Mutations in a minibinder against an archaeal thioredoxin-dependent peroxiredoxin

The site on this archaeal thioredoxin-dependent peroxiredoxin presents a binder with mixed chemistry: a cysteine-bearing helix, basic and acidic side chains, and exposed leucines all lie close together. The starting binder is a helical protein of 63 residues. All structures here are modeled, and the binding effects estimated from them have not been tested by experiment.

Target sequence: MASLLAPGTVAPDFTARDQDGNPVRLEDLRGRPVVLYFYPADDTPGCTREACAFRDRIEAFRSAGALVFGVSTQDEASHREFRDKYALNFPLLADPTKELSRRYNALGLLGVAKRVTYVIGPEGTIRAAFQKVDPKAHEREALRAVAAIQGGTP

Starting binder: DDDDDDYTMDDLLDRAVYLIREARKAEAGGGSRDAIREVLRMAEEYRVAFNRAMRRALREAQQ

Predicted complex (target, then binder):
């Protein structure tokens, strides 16, 4: 697998459906920071902690004008169950073809996504990319990167 | 480069839990024995890697 996409890189375009079948296209999100975080699997210990961390801080992202999306290679039905079980309040994108994960160098062995997070600027380029941190740290680092985009020093 | 060094203990555990769950669903659904065995073999690899990482962390905490 290749390294994470580097900051400054144009974020690969995509169209994916969320847990309710709503299409999400990256190009439609220009003008807002986008947090795109990949995770291995719904309703597993670390992935649940990660999703709940984003859920608990979603208002901070919204106040900064940012959108948050989780991505795994499971289907819409799995994501719907995960969303409902933990009262998640942001979209989970289904990537059963694995193409979205592959384009972001986030596809791991056996077609299971790696835990990696990208912050995409309002202009459509990667502003931050990270992995190999505690599941809850993905939320914290993503928010820090979003704050930096808004020109605010925390 | 997509080896054990790219996965944290949390990543390894999540992967093992997921694969075990998938194997049990396939068993219940009458899935191929060979496919189920392969999924369980991969889950075992993640479990072993998780245990190795945990033992390493325990050794470092004792120093």
């Amino acid at each position: 697998m290749a390294s994470l996409l580097a900051p400054g890189t144009v974020a690969p375009d995509f169209t994916a459906r969320d847990q309710d079948g709503n299409p999400v296209r990256l190009e439609d999100l220009r003008g807002r920071p986008v947090v795109l975080y990949f995770y291995p699997a719904d309703d597993t210990p670390g992935c649940t902690r990660e999703a709940c961390a984003f859920r608990d801080r979603i208002e901070a992202f919204r106040s900064a004008g940012a959108l948050v999306f989780g991505v795994s290679t499971q289907d819409e039905a799995s994501h719907r169950e995960f969303r409902d079980k933990y009262a998640l309040n942001f979209p989970l994108l289904a990537d059963p073809t694995k193409e979205l994960s592959r384009r972001y160098n986030a596809l791991g062995l056996l077609g299971v996504a790696k835990r990696v997070t990208y912050v995409i600027g309002p202009e459509g380029t990667i502003r931050a990319a990270f992995q190999k941190v505690d599941p809850k740290a993905h939320e914290r680092e993503a928010l820090r990167a979003v704050a930096a985009i808004q020109g605010g020093t925390p | 480069d997509d080896d054990d060094d790219d996965y944290t203990m949390d990543d390894l555990l999540d992967r093992a839990v997921y694969l075990i769950r998938e194997a049990r669903k396939a068993e219940a659904g009458g899935g191929s024995r060979d496919a189920i065995r392969e999924v369980l073999r991969m889950a075992e690899e993640y479990r072993v890697a998780f245990n190795r990482a945990m033992r390493r962390a325990l050794r470092e905490a004792q120093q």

Each design adds mutations to the working design, the best predicted binder so far. Residues belong to the binder unless labeled as the target's.

Design 1. Y7E+V17T+M42I changes Y7, which grazes target G108, L109 and K114, V17, which rests on target T44 and P45, and M42, which meets target L110. The set is expected to hurt greatly. No reliable complex emerges, possibly because nonpolar packing is disturbed in several places.

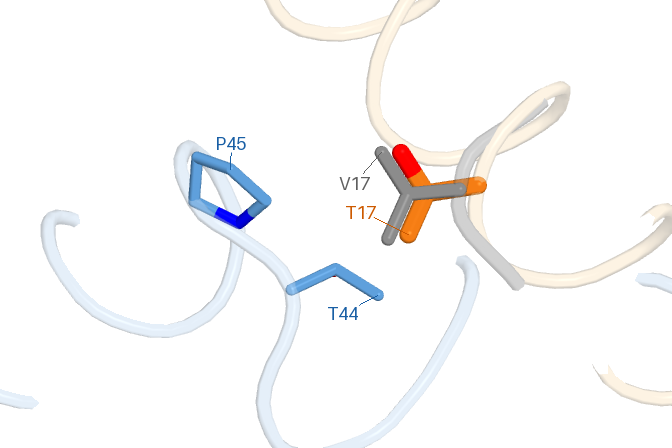
V17T beside target T44 and P45, with the old side chain gray, the new one orange and target residues blue. Each close-up shows one of several predicted models, with close polar atoms joined by dashes; the text counts only contacts that most of the models share.

Design 2. In D2T+T8L+D10Q, the original D2 touches target M1 and T8 touches target K132, while D10 pairs with target R49 near target D134 and P135. Predicted binding is far weaker, and the binder's position becomes uncertain. Losing the salt bridge may outweigh any relief of repulsion from target D134.

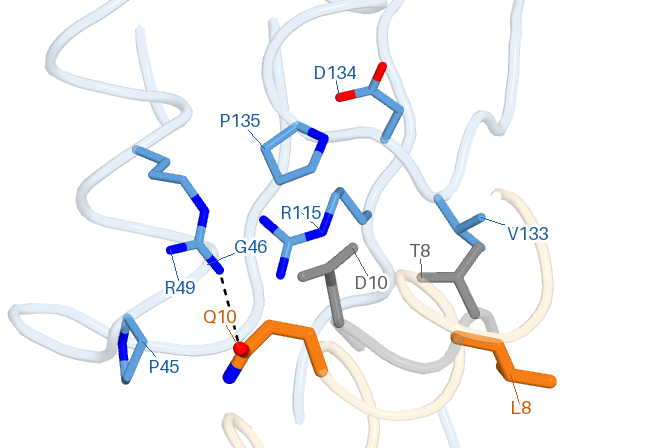
D10Q and T8L with target R49, D134 and P135.

Design 3. D2N+D6E+R21N alters D2, on target M1, D6, salt-bridged to target K114 and K132, and R21, hydrogen-bonded to the backbone of target D42 and D43. This is a poorer predicted binder. N2 has no stable contact, E6 keeps only target K114, and N21 just brushes target D43, probably being too short to replace arginine's bonds.

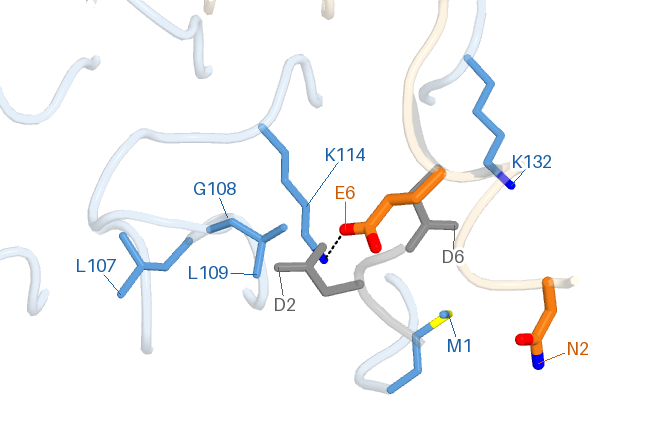
D6E and D2N with target M1, K114 and K132.

Design 4. Y7L+D11E+Y18F replaces the lightly engaged Y7, the D11 that pairs with target R115, and Y18, which lies against target A41, Q74 and V112. The design is predicted to bind much more weakly and has no dependable bound structure. Acid length or a tyrosine hydroxyl may matter, but the effects cannot be separated.

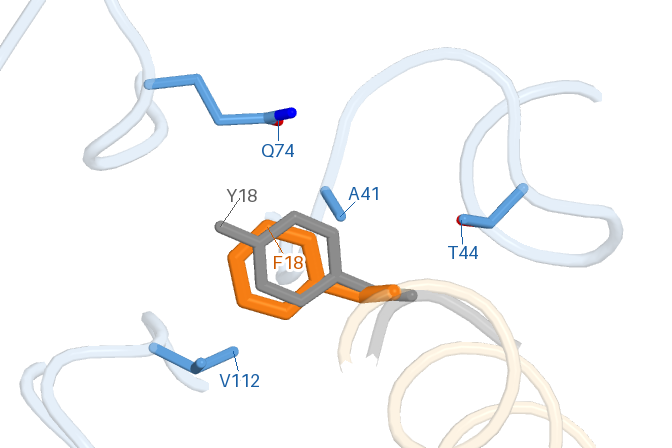
Y18F with target A41, Q74 and V112.

Design 5. D2I+D5N+D11N neutralizes D2, on target M1, D5, whose backbone bonds to target K132, and D11, the partner of target R115. These mutations are expected to hurt badly. The binder cannot be placed with confidence, and removing the charge opposite target R115 is one plausible cause.

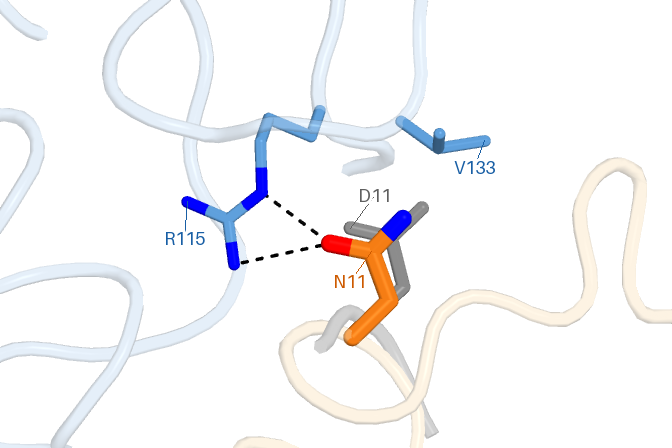
D11N with target R115 and V133.

Design 6. D11E+D14E+Y18H lengthens both acids paired with target R115 and changes the ring on target A41, Q74 and V112. D14 also hydrogen-bonds to target T44 and the backbone of target G46 and C47. The result is a far poorer predicted binder with no settled pose, suggesting that charge alone cannot preserve this network.

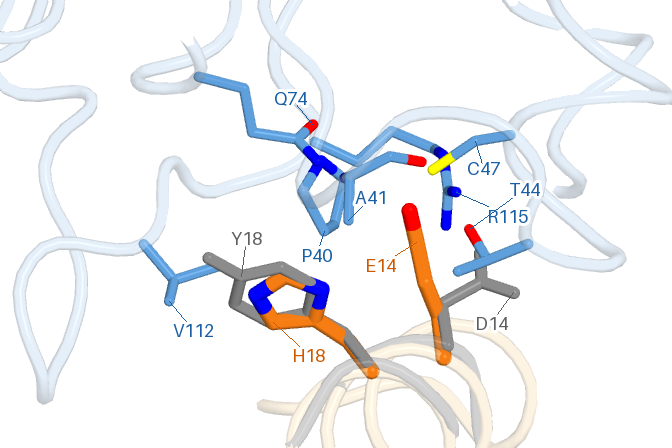
D14E and Y18H with target T44, C47, V112 and R115.

Design 7. D4V+D5E+V48R changes D5, with its backbone bond to target K132, along with D4 and V48, which lack stable contacts. It is predicted to bind more tightly and becomes the working design. None of the new residues holds the target steadily, D2 gains packing against target L109, and D6 loses its bridge to target K114. These contacts do not explain the gain.

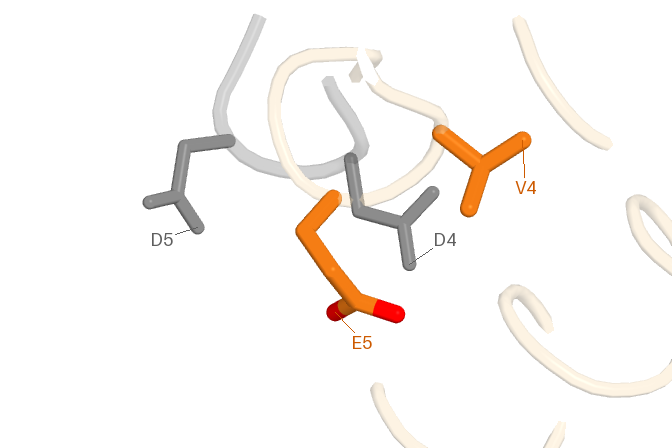
D5E and D4V, with no target residue near enough to draw.

Design 8. L12F enlarges a residue that has no lasting target contact. The mutation is expected to help and is carried forward. F12 only skims target L109, but R15 now packs against that leucine, D2 against target G108 and D6 against target Q131. R15 loses its bond to the target V112 backbone, and L19 leaves target L110. The benefit may come from a small reseating of the binder.

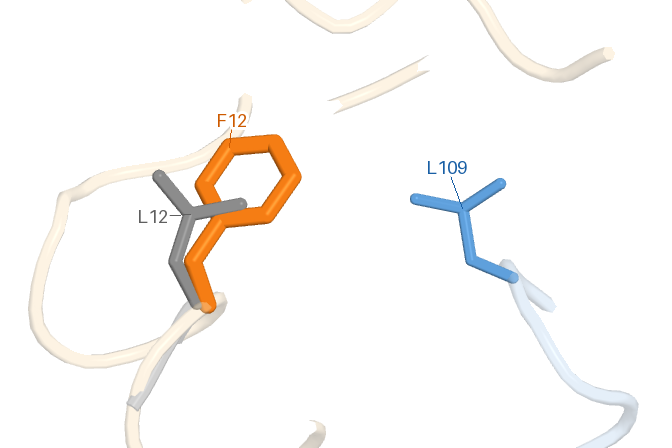
L12F with target L109.

Design 9. D2I replaces an aspartate that touches target G108 and bonds to the backbone of target L109. Binding is predicted to be much weaker. I2 lies on target L109, while Y7 loses its packing and hydrogen bond there and D6 leaves target Q131. Disturbing Y7 may be the real cost, despite restored contacts from D6 to target K114 and L19 to target L110.

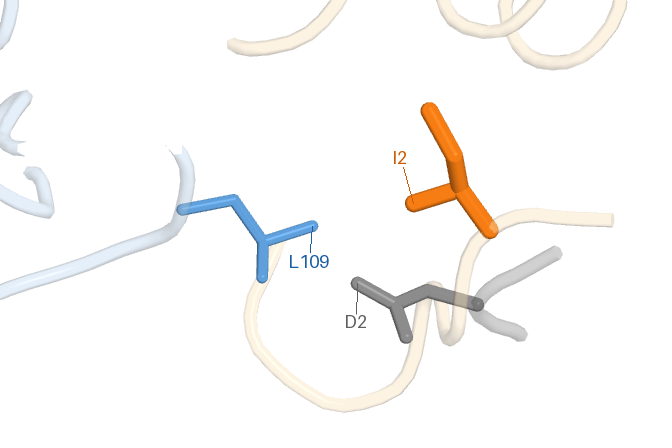
D2I with target L109.

Design 10. L13F+D14N+Y46F alters L13, on target P45, Y46, on target L110, and D14, which engages target T44, G46, C47 and R115. This is a much poorer predicted binder. Both phenylalanines keep the old partners, whereas N14 retains only a bond to the target G46 backbone. The missing carboxylate is the likeliest cause, although D2 and D6 also lose contacts.

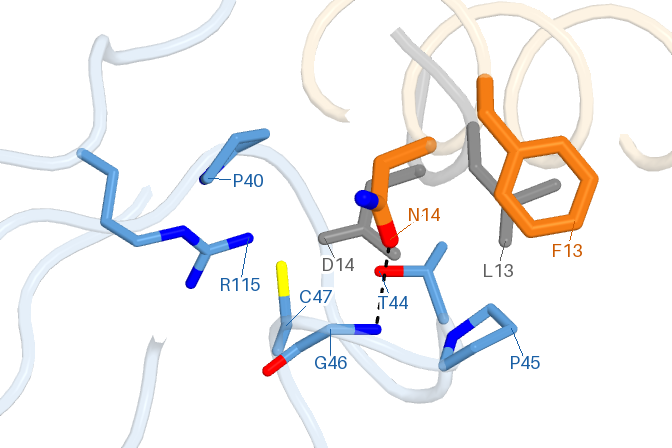
D14N and L13F with target T44, P45, G46, C47 and R115.

Design 11. D2E+R21E+M42V changes D2, at target G108 and L109, R21, bonded to the backbone of target D42 and D43, and M42, on target L110. A large loss of binding is expected, and no credible complex forms. E21 cannot donate arginine's hydrogen bonds and may be repelled by the target aspartates.

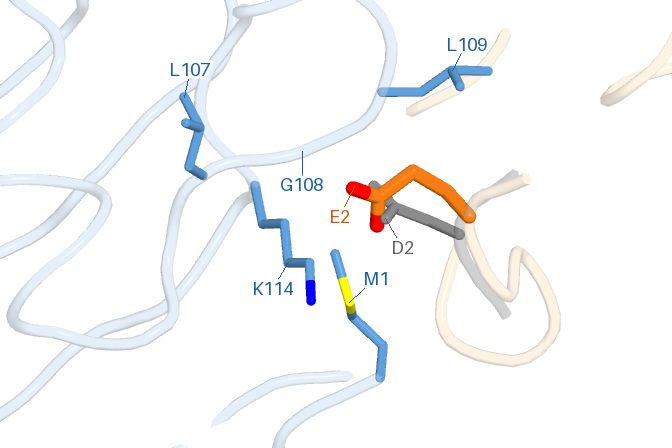
D2E with target M1, G108, L109 and K114.

Design 12. D14G+V17I+A49P removes the carboxylate at target G46, C47 and R115, and changes V17, on target T44, and A49, on target L109. It is predicted to bind far more weakly, with its placement unresolved. Besides deleting the D14 side chain, the mutations may destabilize the binder, since glycine and proline both disfavor helices.

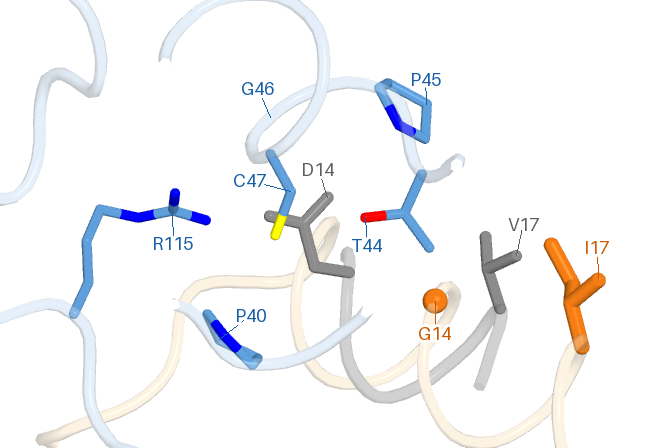
D14G and V17I with target T44, G46, C47 and R115.

Design 13. In D3E+F12W+V17P, the original D3 and F12 lightly touch target M1 and L109, respectively, and V17 sits on target T44. The combination is expected to hurt severely and gives no trustworthy pose. Proline may distort the second helix, which carries much of the interface.

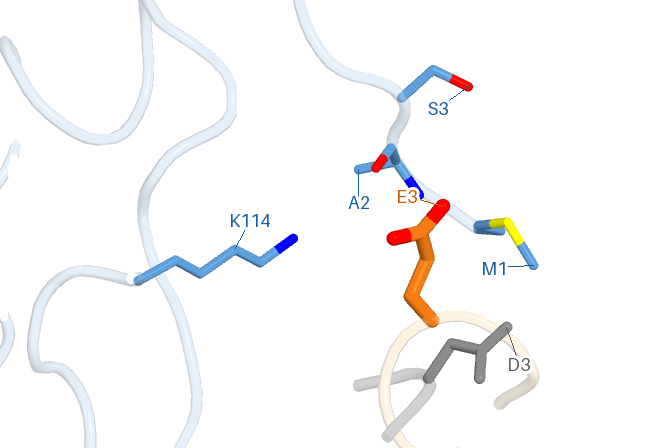
D3E with target M1, A2, S3 and K114.

Design 14. D3Q+D14N+Y46T changes D3, grazing target M1, D14, held by target T44, G46, C47 and R115, and Y46, against target L110. A far poorer predicted binder results, with no clear docking. D14N is shared with design 10 and is again suspect, though the shorter T46 could contribute.

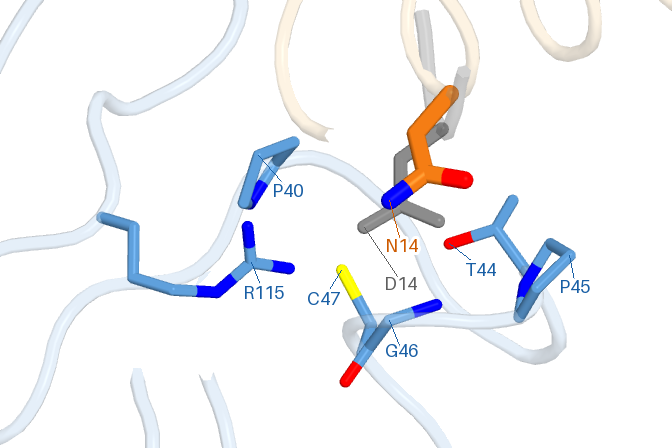
D14N with target T44, G46, C47 and R115.

Design 15. D1S+D2I+R15L replaces the unengaged D1, D2 at target G108 and L109, and R15, which lies across target P40, L109, L110 and V112 and bonds to the backbone of target L109 and A113. It is a better predicted binder and becomes the working design. S1 and I2 make no stable contact, L15 sits on target L109 and L110, F12 settles onto target L109, and D6 regains target K114. Leucine plausibly suits this nonpolar patch better than a charged residue, though its effect is not isolated. Y7 keeps its contacts, which may explain why D2I is tolerated here but not in design 9.

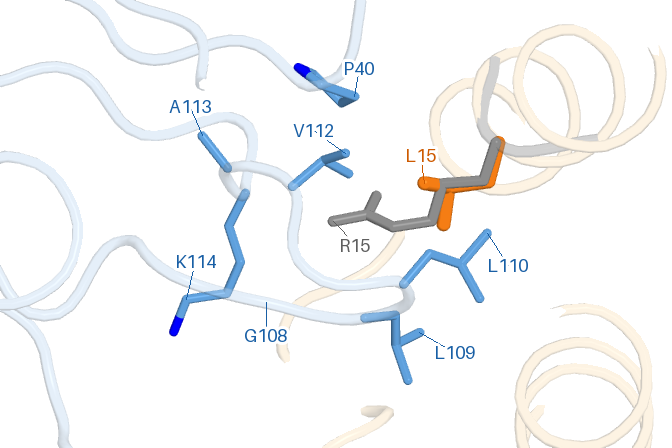
R15L with target P40, L109, L110 and V112.

Design 16. D6Y replaces an acid that pairs with target K114 and touches target Q131. The mutation is expected to hurt greatly. Y6 only grazes target M1, Q131 and K132, and F12 and L15 lose target L109, although Y46 gains it. Since design 7 tolerates losing the same salt bridge, the wider change in packing probably contributes.

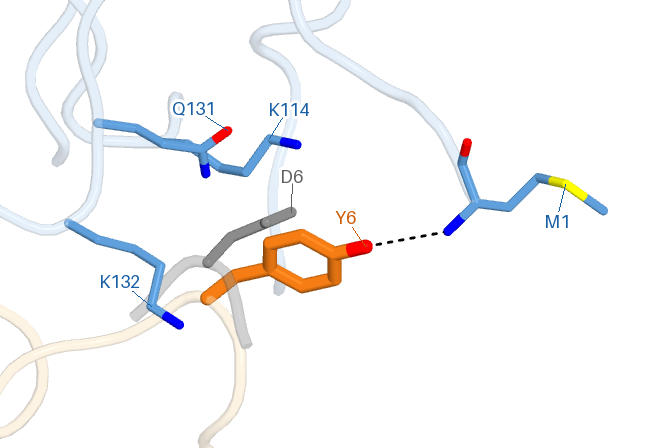
D6Y with target M1, K114, Q131 and K132.

Design 17. E5R+D14E+L15F changes E5, whose backbone now bonds to target K132, D14, at target T44, G46, C47 and R115, and L15, on target L109 and L110. Predicted binding weakens sharply. R5 disengages, F15 meets target P40, L109 and V112, and E14 bonds to target T44 and G46 but loses target C47 and R115. The extra methylene seems to misplace the carboxylate.

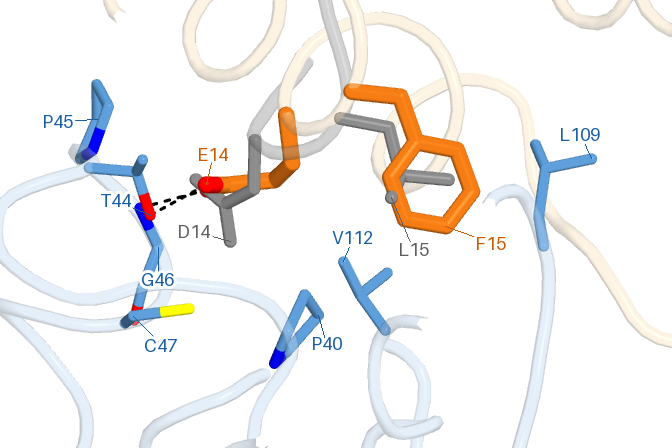
D14E and L15F with target T44, G46, C47, L109 and V112.

Design 18. L15V+R21N+E45Y alters L15 and E45, both on target L109 and L110, and R21, bonded to the target D43 backbone. E45 also bonds to the target L110 backbone. The design is predicted to bind much more weakly. V15 merely brushes target P40 and L110, N21 scarcely reaches target D43, and Y45 has no stable contact, so several losses probably add up.

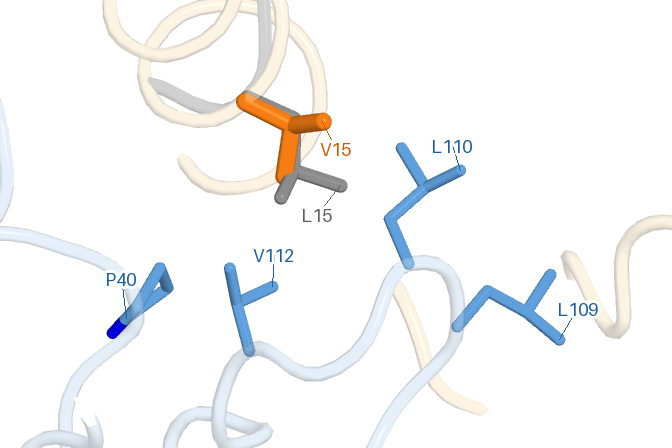
L15V with target P40, L109, L110 and V112.

Design 19. E5S+L15K+M42S changes E5, at target K132, L15, on target L109 and L110, and M42, on target L110. It is a far poorer predicted binder, with no reliable bound arrangement. Charged and small polar side chains likely cover the target leucines poorly.

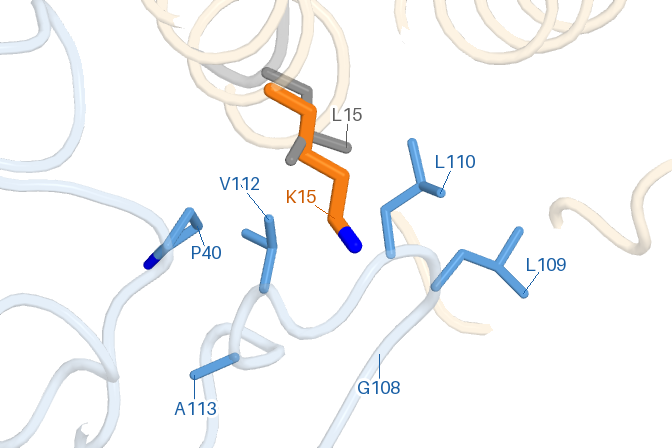
L15K with target P40, L109, L110 and V112.

Design 15 is the best overall, carrying D1S+D2I+D4V+D5E+L12F+R15L+V48R. It is predicted to bind far more tightly than the starting binder, and its interface is modeled with confidence.

Final binder: SIDVEDYTMDDFLDLAVYLIREARKAEAGGGSRDAIREVLRMAEEYRRAFNRAMRRALREAQQ

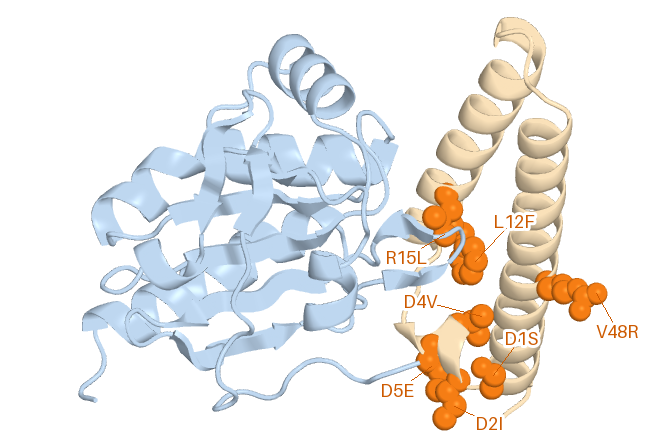
The final complex, with the target pale blue, the binder pale orange and side chains that differ from the start as orange spheres.

The predictions favor a helix that presents short acids to the region around the target cysteine. D14 reaches both target R115 and the backbone of target G46 and C47, where the start of a helix suits a negative charge. D11 also pairs with target R115, and D10 with target R49. Every design that lengthens or neutralizes these acids fares much worse, though always with other mutations present.

Beside this polar core, the predictions favor nonpolar cover for target L109 and L110, supplied by Y7, F12, L15, Y18, M42, Y46 and A49, with E45 adding packing and a hydrogen bond to the target backbone. Phenylalanine at position 12 is the only gain isolated by a single mutation, and leucine at position 15 appears in a better design than arginine, valine, phenylalanine or lysine does. At the edges, the preferred designs keep aspartate at position 6 near target K114, valine at 17 on target T44, and a long hydrogen-bond donor, R21, at the target D43 backbone. They argue against tyrosine at position 6 and, less directly, against proline within the helices or any change that pulls Y7 off target L109.